# Fitting an antibody Fv to a methyltransferase's DNA-binding domain

A tryptophan flanked by glycines sits in a helical stretch of our target, a large ring among very small neighbours. The target is a methylated-DNA-[protein]-cysteine S-methyltransferase DNA binding domain-containing protein from Actinomycetes, and the binder is an antibody Fv.

Target sequence: MVDPEPDEYSQDVLDLVERIPSGRVMSYGDIAEYLERGGPRQVGAVMAGWGGAVPWWRVVRADGRPPSCHEARALSHYASEATPMRPRSDRVDMRRARWEGPQGL

Starting design: VH: EVQLVQSGAEVKKPGASVKVSCKASGYTLTDYGMHWVRQAPGQGLEWIGYILIRYGIITYARKFQGRVTMTADTSTSTVYMELSSLRSEDTAVYYCARQLSIYNLSLDYWGQGTLVTVSS VL: DVQVTQSPSSLSASVGDRVTITCRSSQSRPYDTASLYFSWYLHKPGKAPQLLIYEASTRASGVPDRFSGSGSGTDFTLTISSLQPEDFATYYCQQIFRFTITFGQGTKVEIK

The predicted pose of the binder on its target:
Amino acid sequence: MVDPEPDEYSQDVLDLVERIPSGRVMSYGDIAEYLERGGPRQVGAVMAGWGGAVPWWRVVRADGRPPSCHEARALSHYASEATPMRPRSDRVDMRRARWEGPQGL
Amino acid sequence: EVQLVQSGAEVKKPGASVKVSCKASGYTLTDYGMHWVRQAPGQGLEWIGYILIRYGIITYARKFQGRVTMTADTSTSTVYMELSSLRSEDTAVYYCARQLSIYNLSLDYWGQGTLVTVSS
Amino acid sequence: DVQVTQSPSSLSASVGDRVTITCRSSQSRPYDTASLYFSWYLHKPGKAPQLLIYEASTRASGVPDRFSGSGSGTDFTLTISSLQPEDFATYYCQQIFRFTITFGQGTKVEIK
């Protein structure tokens, strides 16, 4: 019997994504590492299913490529948020843009 | 052109179930979440839940969990919403609605609505 | 659970009037994205709802420019700059928060 409410892991993933600041990103692997649970593939499944409820464009592949579903929309968000981009590229500059997660308040 | 065509009005007795269909055309059914929203007489809009077929995602509003089931038949491009254990307060117009995109849950295309009447 | 409160519940207005409807959410998102998850709909009896504004301020396709939206945090506003005969309807705001879509209770705009 499928419980239609997202499980605790999915909620933890989406709660973290909600907190990524404007102009910053995390990779799928960064999220998995921060939560100390799951891997990039499991984070990707959560984002595919429920990403529309959170700032989904701030979750990128390890090499800075935007989510494949709506690349043009993601690039528009990066422009408006002044997200650091690699020169002449549609890839986020991970060295400058990567967010390390909440460090306390 | 995106079009959502719903099944016809239903009259049901309390305790019965109803299954409403929503046939989609003009886009790939599996790529967009399909939502269900109802409006009871004199009341506002109420979200019931959605199904996103490509990823096997189904989410129901807490109020409806245990009574609602959403399914799809991709061969006919049709989504179904079944509500069980009907009560008089379930009398409403039921709408299917497509989300704007996979990452935007605003509802930009709506079916014509299906009146479900629950009466003794 | 998130509650979304519209104000006013109803109003009477004449063609040509400027109309303003507000929504307040009981929950703000923790950062700068609250506006991206607010939408406005128009609904007439016997017809399907129509999306007017999404992401707080973006007009949906085919929506006249007399409709505008603004807001951030917990407070959002729909403005109709010059009310037309076809605009007499009930208006709903909508917030997406976590795994829940919540509509406001509605604002009925009636002919004075």

All structures and binding effects here are model predictions, so experiments might show something different.

Numbering runs sequentially along each chain. Binder residues carry VH or VL, while unprefixed residues, such as that tryptophan, W50, belong to the target. Each design is made from and compared with the baseline, the best design so far.

## CDR-L1, from E18 to V54

Can the VL R29Y design out-bind the start? No, it is predicted to fall short. The arginine forms a salt bridge with E18 and a hydrogen bond to the A53 backbone. The tyrosine cannot be placed reliably, so a poor fit for its ring is only a guess.

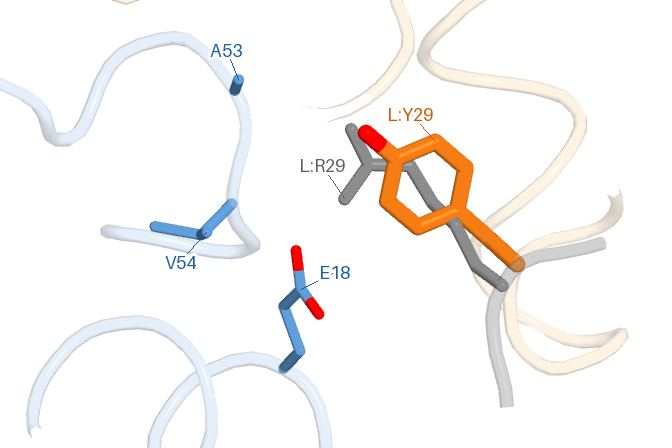
VL R29Y near E18, A53 and V54, with the old side chain gray, the new one orange and target residues blue. The close-ups each come from a single predicted structure, whose polar contacts are dashed; only those that persist from model to model count as bonds in the text.

Does VL Y31S help, hurt or make no difference? It helps predicted binding and becomes the baseline. The tyrosine rests against R19, whereas the serine meets E18 and hydrogen bonds to it. A small hydroxyl donor plausibly suits that carboxylate, though new contacts elsewhere, including VH Y50 and VH T59 against W50, may contribute.

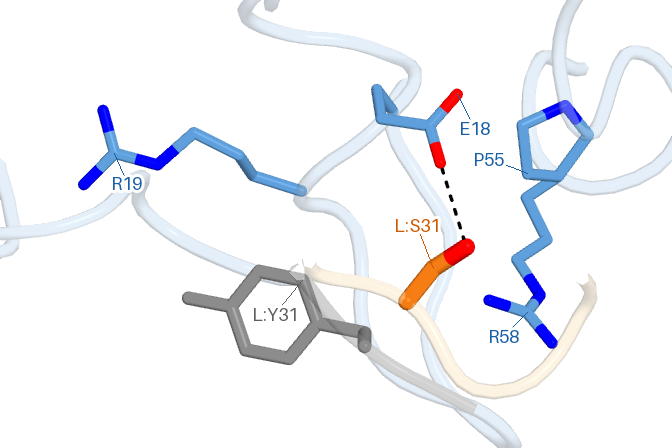
VL Y31S with E18, R19, P55 and R58.

Is binding stronger or weaker with VL P30Y? Neither: it is predicted to be about equal, and proline stays. The ring keeps the contact with E18 and adds R19, while VL T33 leaves P55. The gain and loss may cancel.

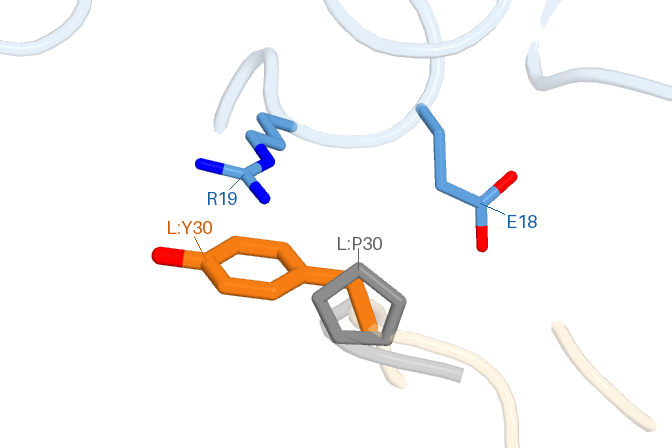
VL P30Y beside E18 and R19.

Can VL Y37I beat the baseline? Yes, in the model it can, and it is carried forward. Isoleucine stays against A53 but gives up the tyrosine's contact with V54 and its hydrogen bond to that backbone. Those losses do not explain a gain. Wider shifts might: VH W47 reaches W50 and VH Y103 reaches M47 and P67, although other VH contacts disappear.

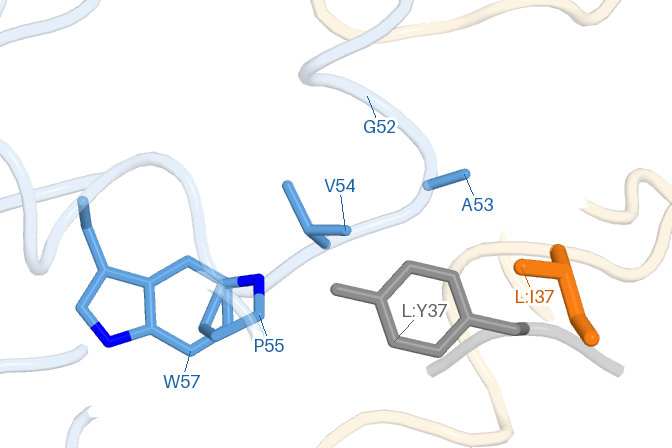
VL Y37I with G52, A53, V54, P55 and W57.

## Around W50 and its flanks

How would you rate VH L52F: helpful, harmful or neutral? Harmful to predicted binding, so leucine stays. Leucine grazes A48 and G49, and phenylalanine grazes only A48. Such light contacts explain little, though a rigid ring may sit awkwardly here.

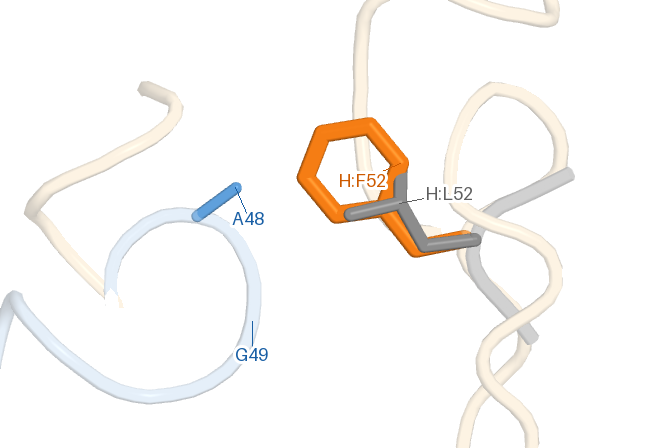
VH L52F near A48 and G49.

Which word fits binding after VH S101W, stronger or weaker? Neither: the prediction is about level, and serine remains. It only brushes H70 and R73, while tryptophan lies against both and against W56. Covering more of the target need not bring a benefit.

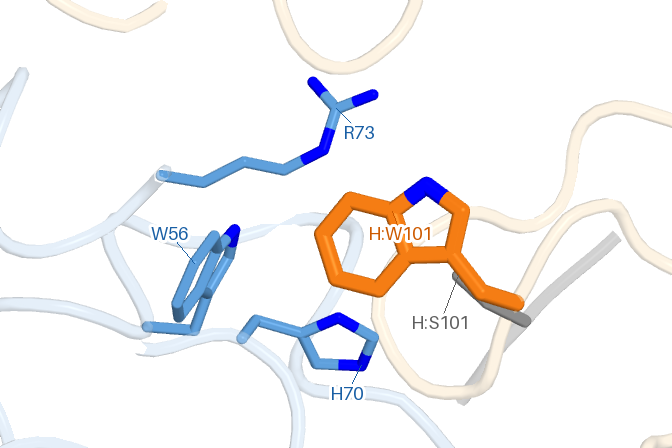
VH S101W with W56, H70 and R73.

Can VL I96V out-bind the baseline? No, it is predicted to tie and is not kept. Both side chains touch W50 and A53, and VL F99 gains a contact with P6. Valine is one carbon smaller but similarly branched and nonpolar, which appears to be enough.

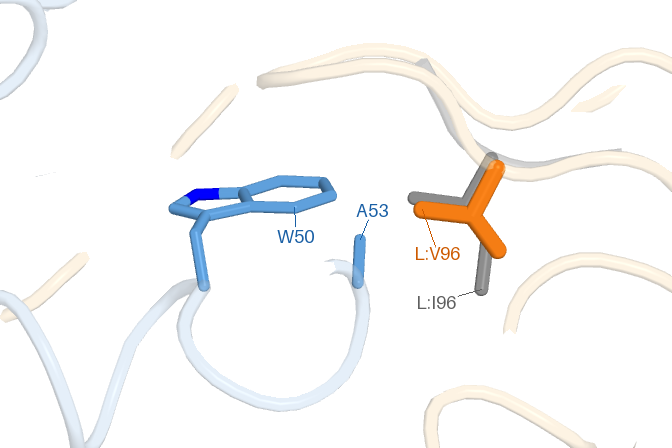
VL I96V beside W50 and A53.

Does VH Y50D help, hurt or leave things level? It hurts predicted binding badly and is dropped. The tyrosine leans on W50 and hydrogen bonds to the G49 backbone. Aspartate loses that bond and scarcely reaches W50. It probably also puts a charge where shedding water is costly.

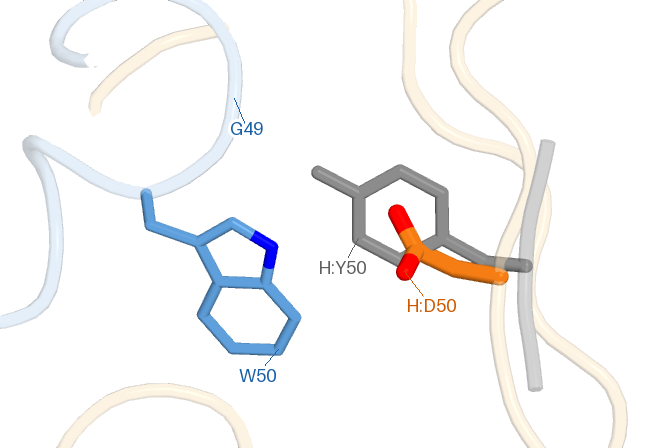
VH Y50D with G49 and W50.

Would you expect stronger or weaker binding from VL R29M? Neither: it is computed to be about equal, and arginine stays. Methionine loses the bonds to E18 and A53 and finds no lasting partner. The salt bridge thus looks dispensable, although new contacts from VL T33 to V54 and VL R98 to L14 may compensate. The earlier setback with tyrosine here probably involves more than lost charge.

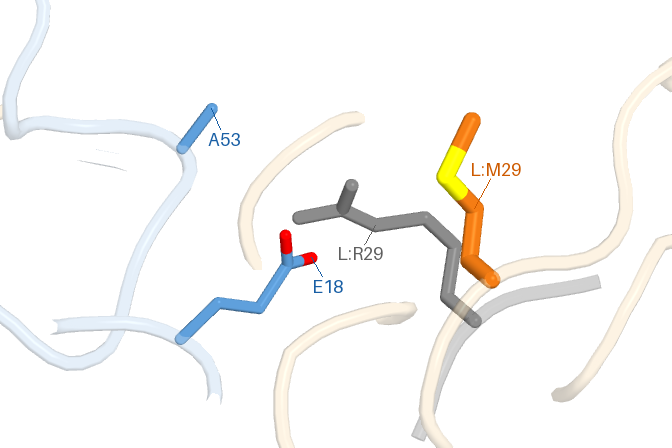
VL R29M near E18 and A53.

## Where VH and VL meet over A48 to V54

Can a design combining VH Y103Q, VH L105Q and VL R98I overtake the baseline? No, it is predicted to fall far short. At VH 103, tyrosine spans M47, G51, W56, P67 and H70, while glutamine meets only C69 and H70. VH Q105 keeps W50 and trades G52 for a hydrogen bond to the G49 backbone, and VL I98 settles against L14 and V54. Losing the broad ring is a plausible cause, but no mutation is isolated.

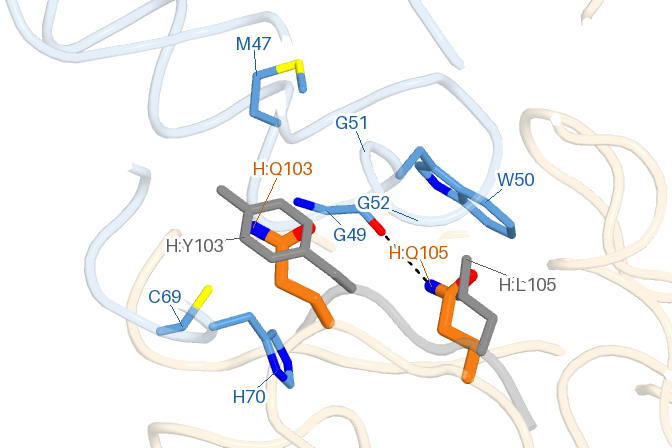
VH Y103Q and VH L105Q with M47, G49 to G52, C69 and H70.

Taken together, are VH Y50F, VL I37L and VL I96L helpful, harmful or neutral? Harmful, the model says, and none is kept. Both leucines retain their predecessors' partners, A53 at VL 37 and W50 and A53 at VL 96. Phenylalanine still meets W50 but has no hydroxyl for the G49 backbone. That missing bond would fit the VH Y50D result, though the altered branching of the leucines could also matter.

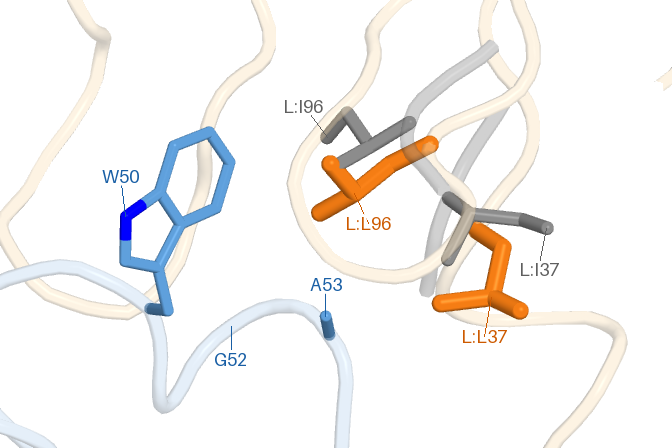
VL I96L and VL I37L with W50, G52 and A53.

Does VH L52I make binding stronger or weaker? Weaker in the prediction, so leucine stays again. Both isomers skim A48 and G49, and the visible loss is elsewhere, between VL I96 and A53. Since phenylalanine also does worse, leucine's particular shape may support this loop.

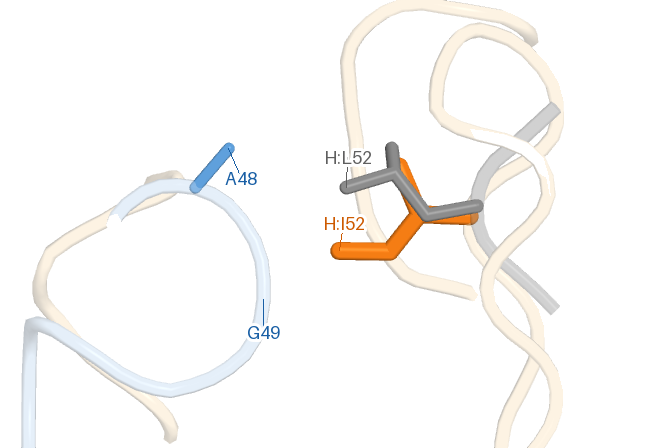
VH L52I near A48 and G49.

Can VL R98P out-bind the baseline? Yes, it is predicted to, and it becomes the new baseline. Arginine makes only glancing contact with Q11 and W50, while proline sits against A53. Its compact ring suits an alanine methyl group and may steady CDR-L3. Other contacts shift too: VH I57 regains G49, while VH Y103 leaves M47 and P67.

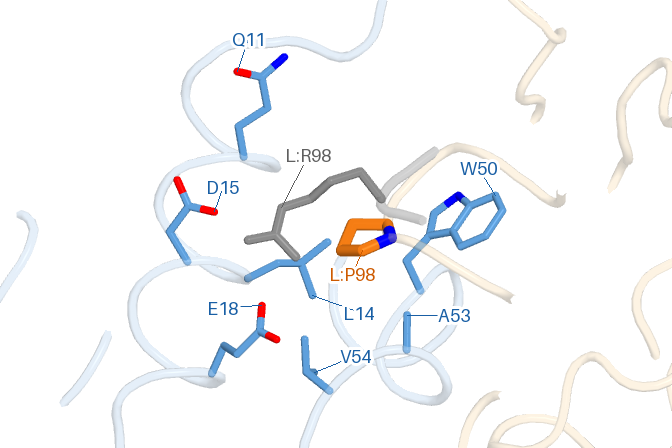
VL R98P with Q11, L14, W50, A53 and nearby target residues.

## CDR-H3, CDR-L3 and their neighbours

How do VH Y103N, VL T33S and VL T100P rate together: help, harm or no change? They greatly harm predicted binding and are dropped. VH N103 hydrogen bonds to H70 and, backbone to backbone, to G52, but the ring's cover over G51, G52, W56 and H70 is gone. VL S33 adds a hydrogen bond to E18, VL P100 loses a faint touch on W50, and VH T59 loses its bond to W50. Both designs that replace VH Y103 fare very poorly, which suggests its ring matters, although neither tests it alone.

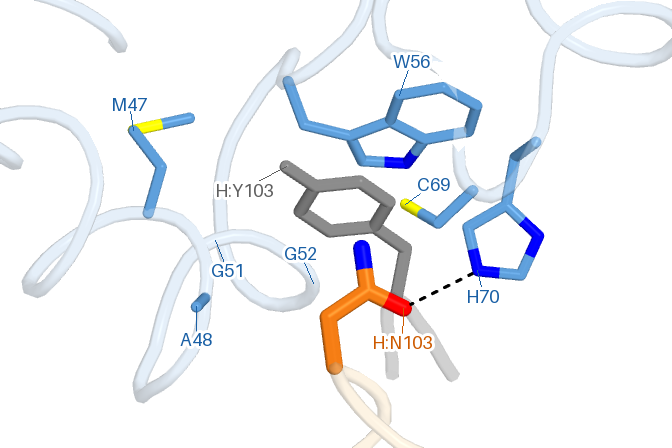
VH Y103N with G51, G52, W56, H70 and nearby target residues.

Is VL F97E a stronger or a weaker binder? Neither: it is modelled as about equal, and the baseline holds. Either side chain only skirts W50 and A53, which may be why such a large chemical change is tolerated.

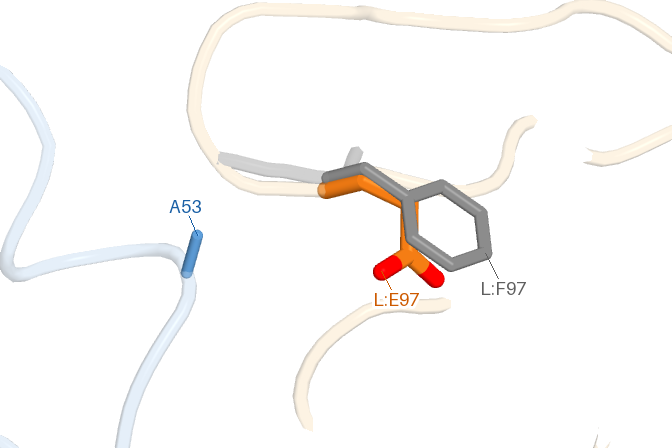
VL F97E near A53.

Can VH Y55W outdo the baseline? No, the prediction is a tie, and tyrosine stays. Tryptophan keeps the contact with A48 and extends to G44 and A45. As at VH 101, a larger footprint brings no clear return.

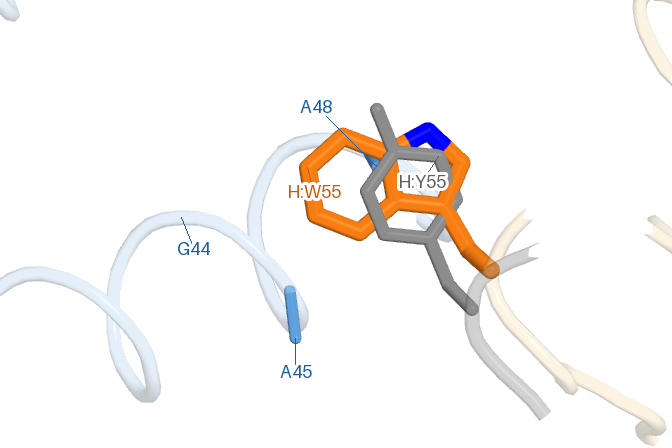
VH Y55W with G44, A45 and A48.

Do VH L107F, VL I37Y and VL F97E together help, hurt or change nothing? They help predicted binding, and all are carried forward. The restored VL Y37 keeps A53 and recovers V54, backbone hydrogen bond included. VL E97 remains marginal to W50 and A53, and neither residue at VH 107 holds a target contact. Tyrosine earlier trails isoleucine at VL 37, and VL F97E alone is neutral, so context seems to matter. VH F107 might adjust how the loops sit, but the credit cannot be divided.

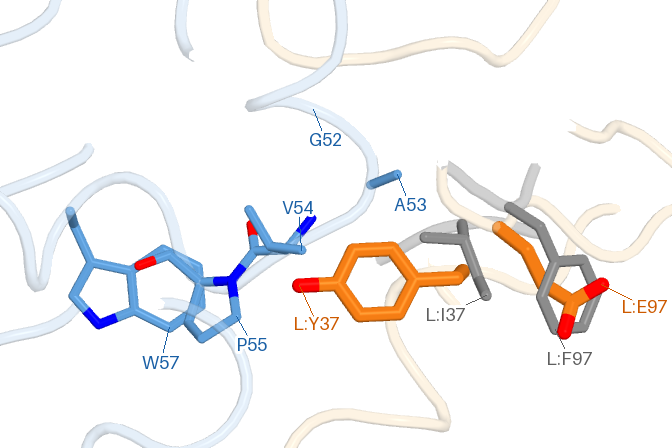
VL I37Y and VL F97E with G52, A53, V54, P55 and W57.

Stronger or weaker: which describes binding with VH L105H? Neither: it is predicted to be about equal, and leucine stays. Histidine keeps the contacts with W50 and G52 and adds a hydrogen bond to the G49 backbone. That bond may only repay the cost of taking a polar ring out of water.

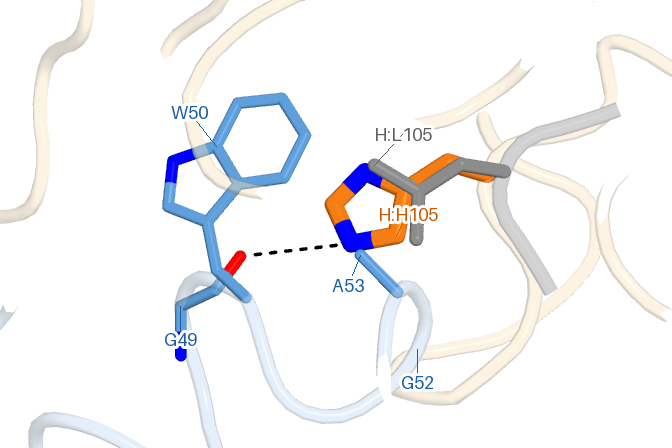
VH L105H with G49, W50, G52 and A53.

## The whole interface

The best design overall carries VH L107F, VL Y31S, VL F97E and VL R98P, with VL 37 back at its original tyrosine. It is predicted to bind far better than the start, and its interface is modelled with confidence.

Final design: VH: EVQLVQSGAEVKKPGASVKVSCKASGYTLTDYGMHWVRQAPGQGLEWIGYILIRYGIITYARKFQGRVTMTADTSTSTVYMELSSLRSEDTAVYYCARQLSIYNLSFDYWGQGTLVTVSS VL: DVQVTQSPSSLSASVGDRVTITCRSSQSRPSDTASLYFSWYLHKPGKAPQLLIYEASTRASGVPDRFSGSGSGTDFTLTISSLQPEDFATYYCQQIEPFTITFGQGTKVEIK

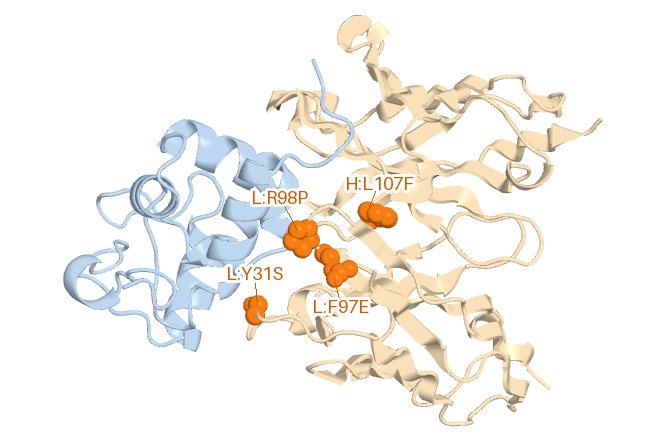
The final complex, with the target pale blue, the binder pale orange and side chains that differ from the start as orange spheres.

The predictions favor a largely aromatic and nonpolar surround for W50, supplied by VH W47, VH Y50, VH L105, VL F99 and VL I101, with a hydrogen bond from VH T59. They favor tyrosine at VH 50, where it also bonds to the G49 backbone, and probably at VH 103, where it lies across G51, G52, W56 and H70. Leucine is the best of the residues tried at VH 52.

Beside A53, they favor compact nonpolar side chains: proline at VL 98 and isoleucine or valine at VL 96. VL 37 takes isoleucine or tyrosine, apparently depending on the rest of the design. At the charged edge, a small hydrogen-bonding residue at VL 31 suits E18, while VL D32 pairs with R58 and VL 29 accepts a flexible arginine or methionine.

The predictions argue against rings at VL 29 and VH 52, and against trading the central tyrosines for smaller polar or charged residues. Extra aromatic bulk at VL 30, VH 55 or VH 101 touches more of the target without improving predicted binding.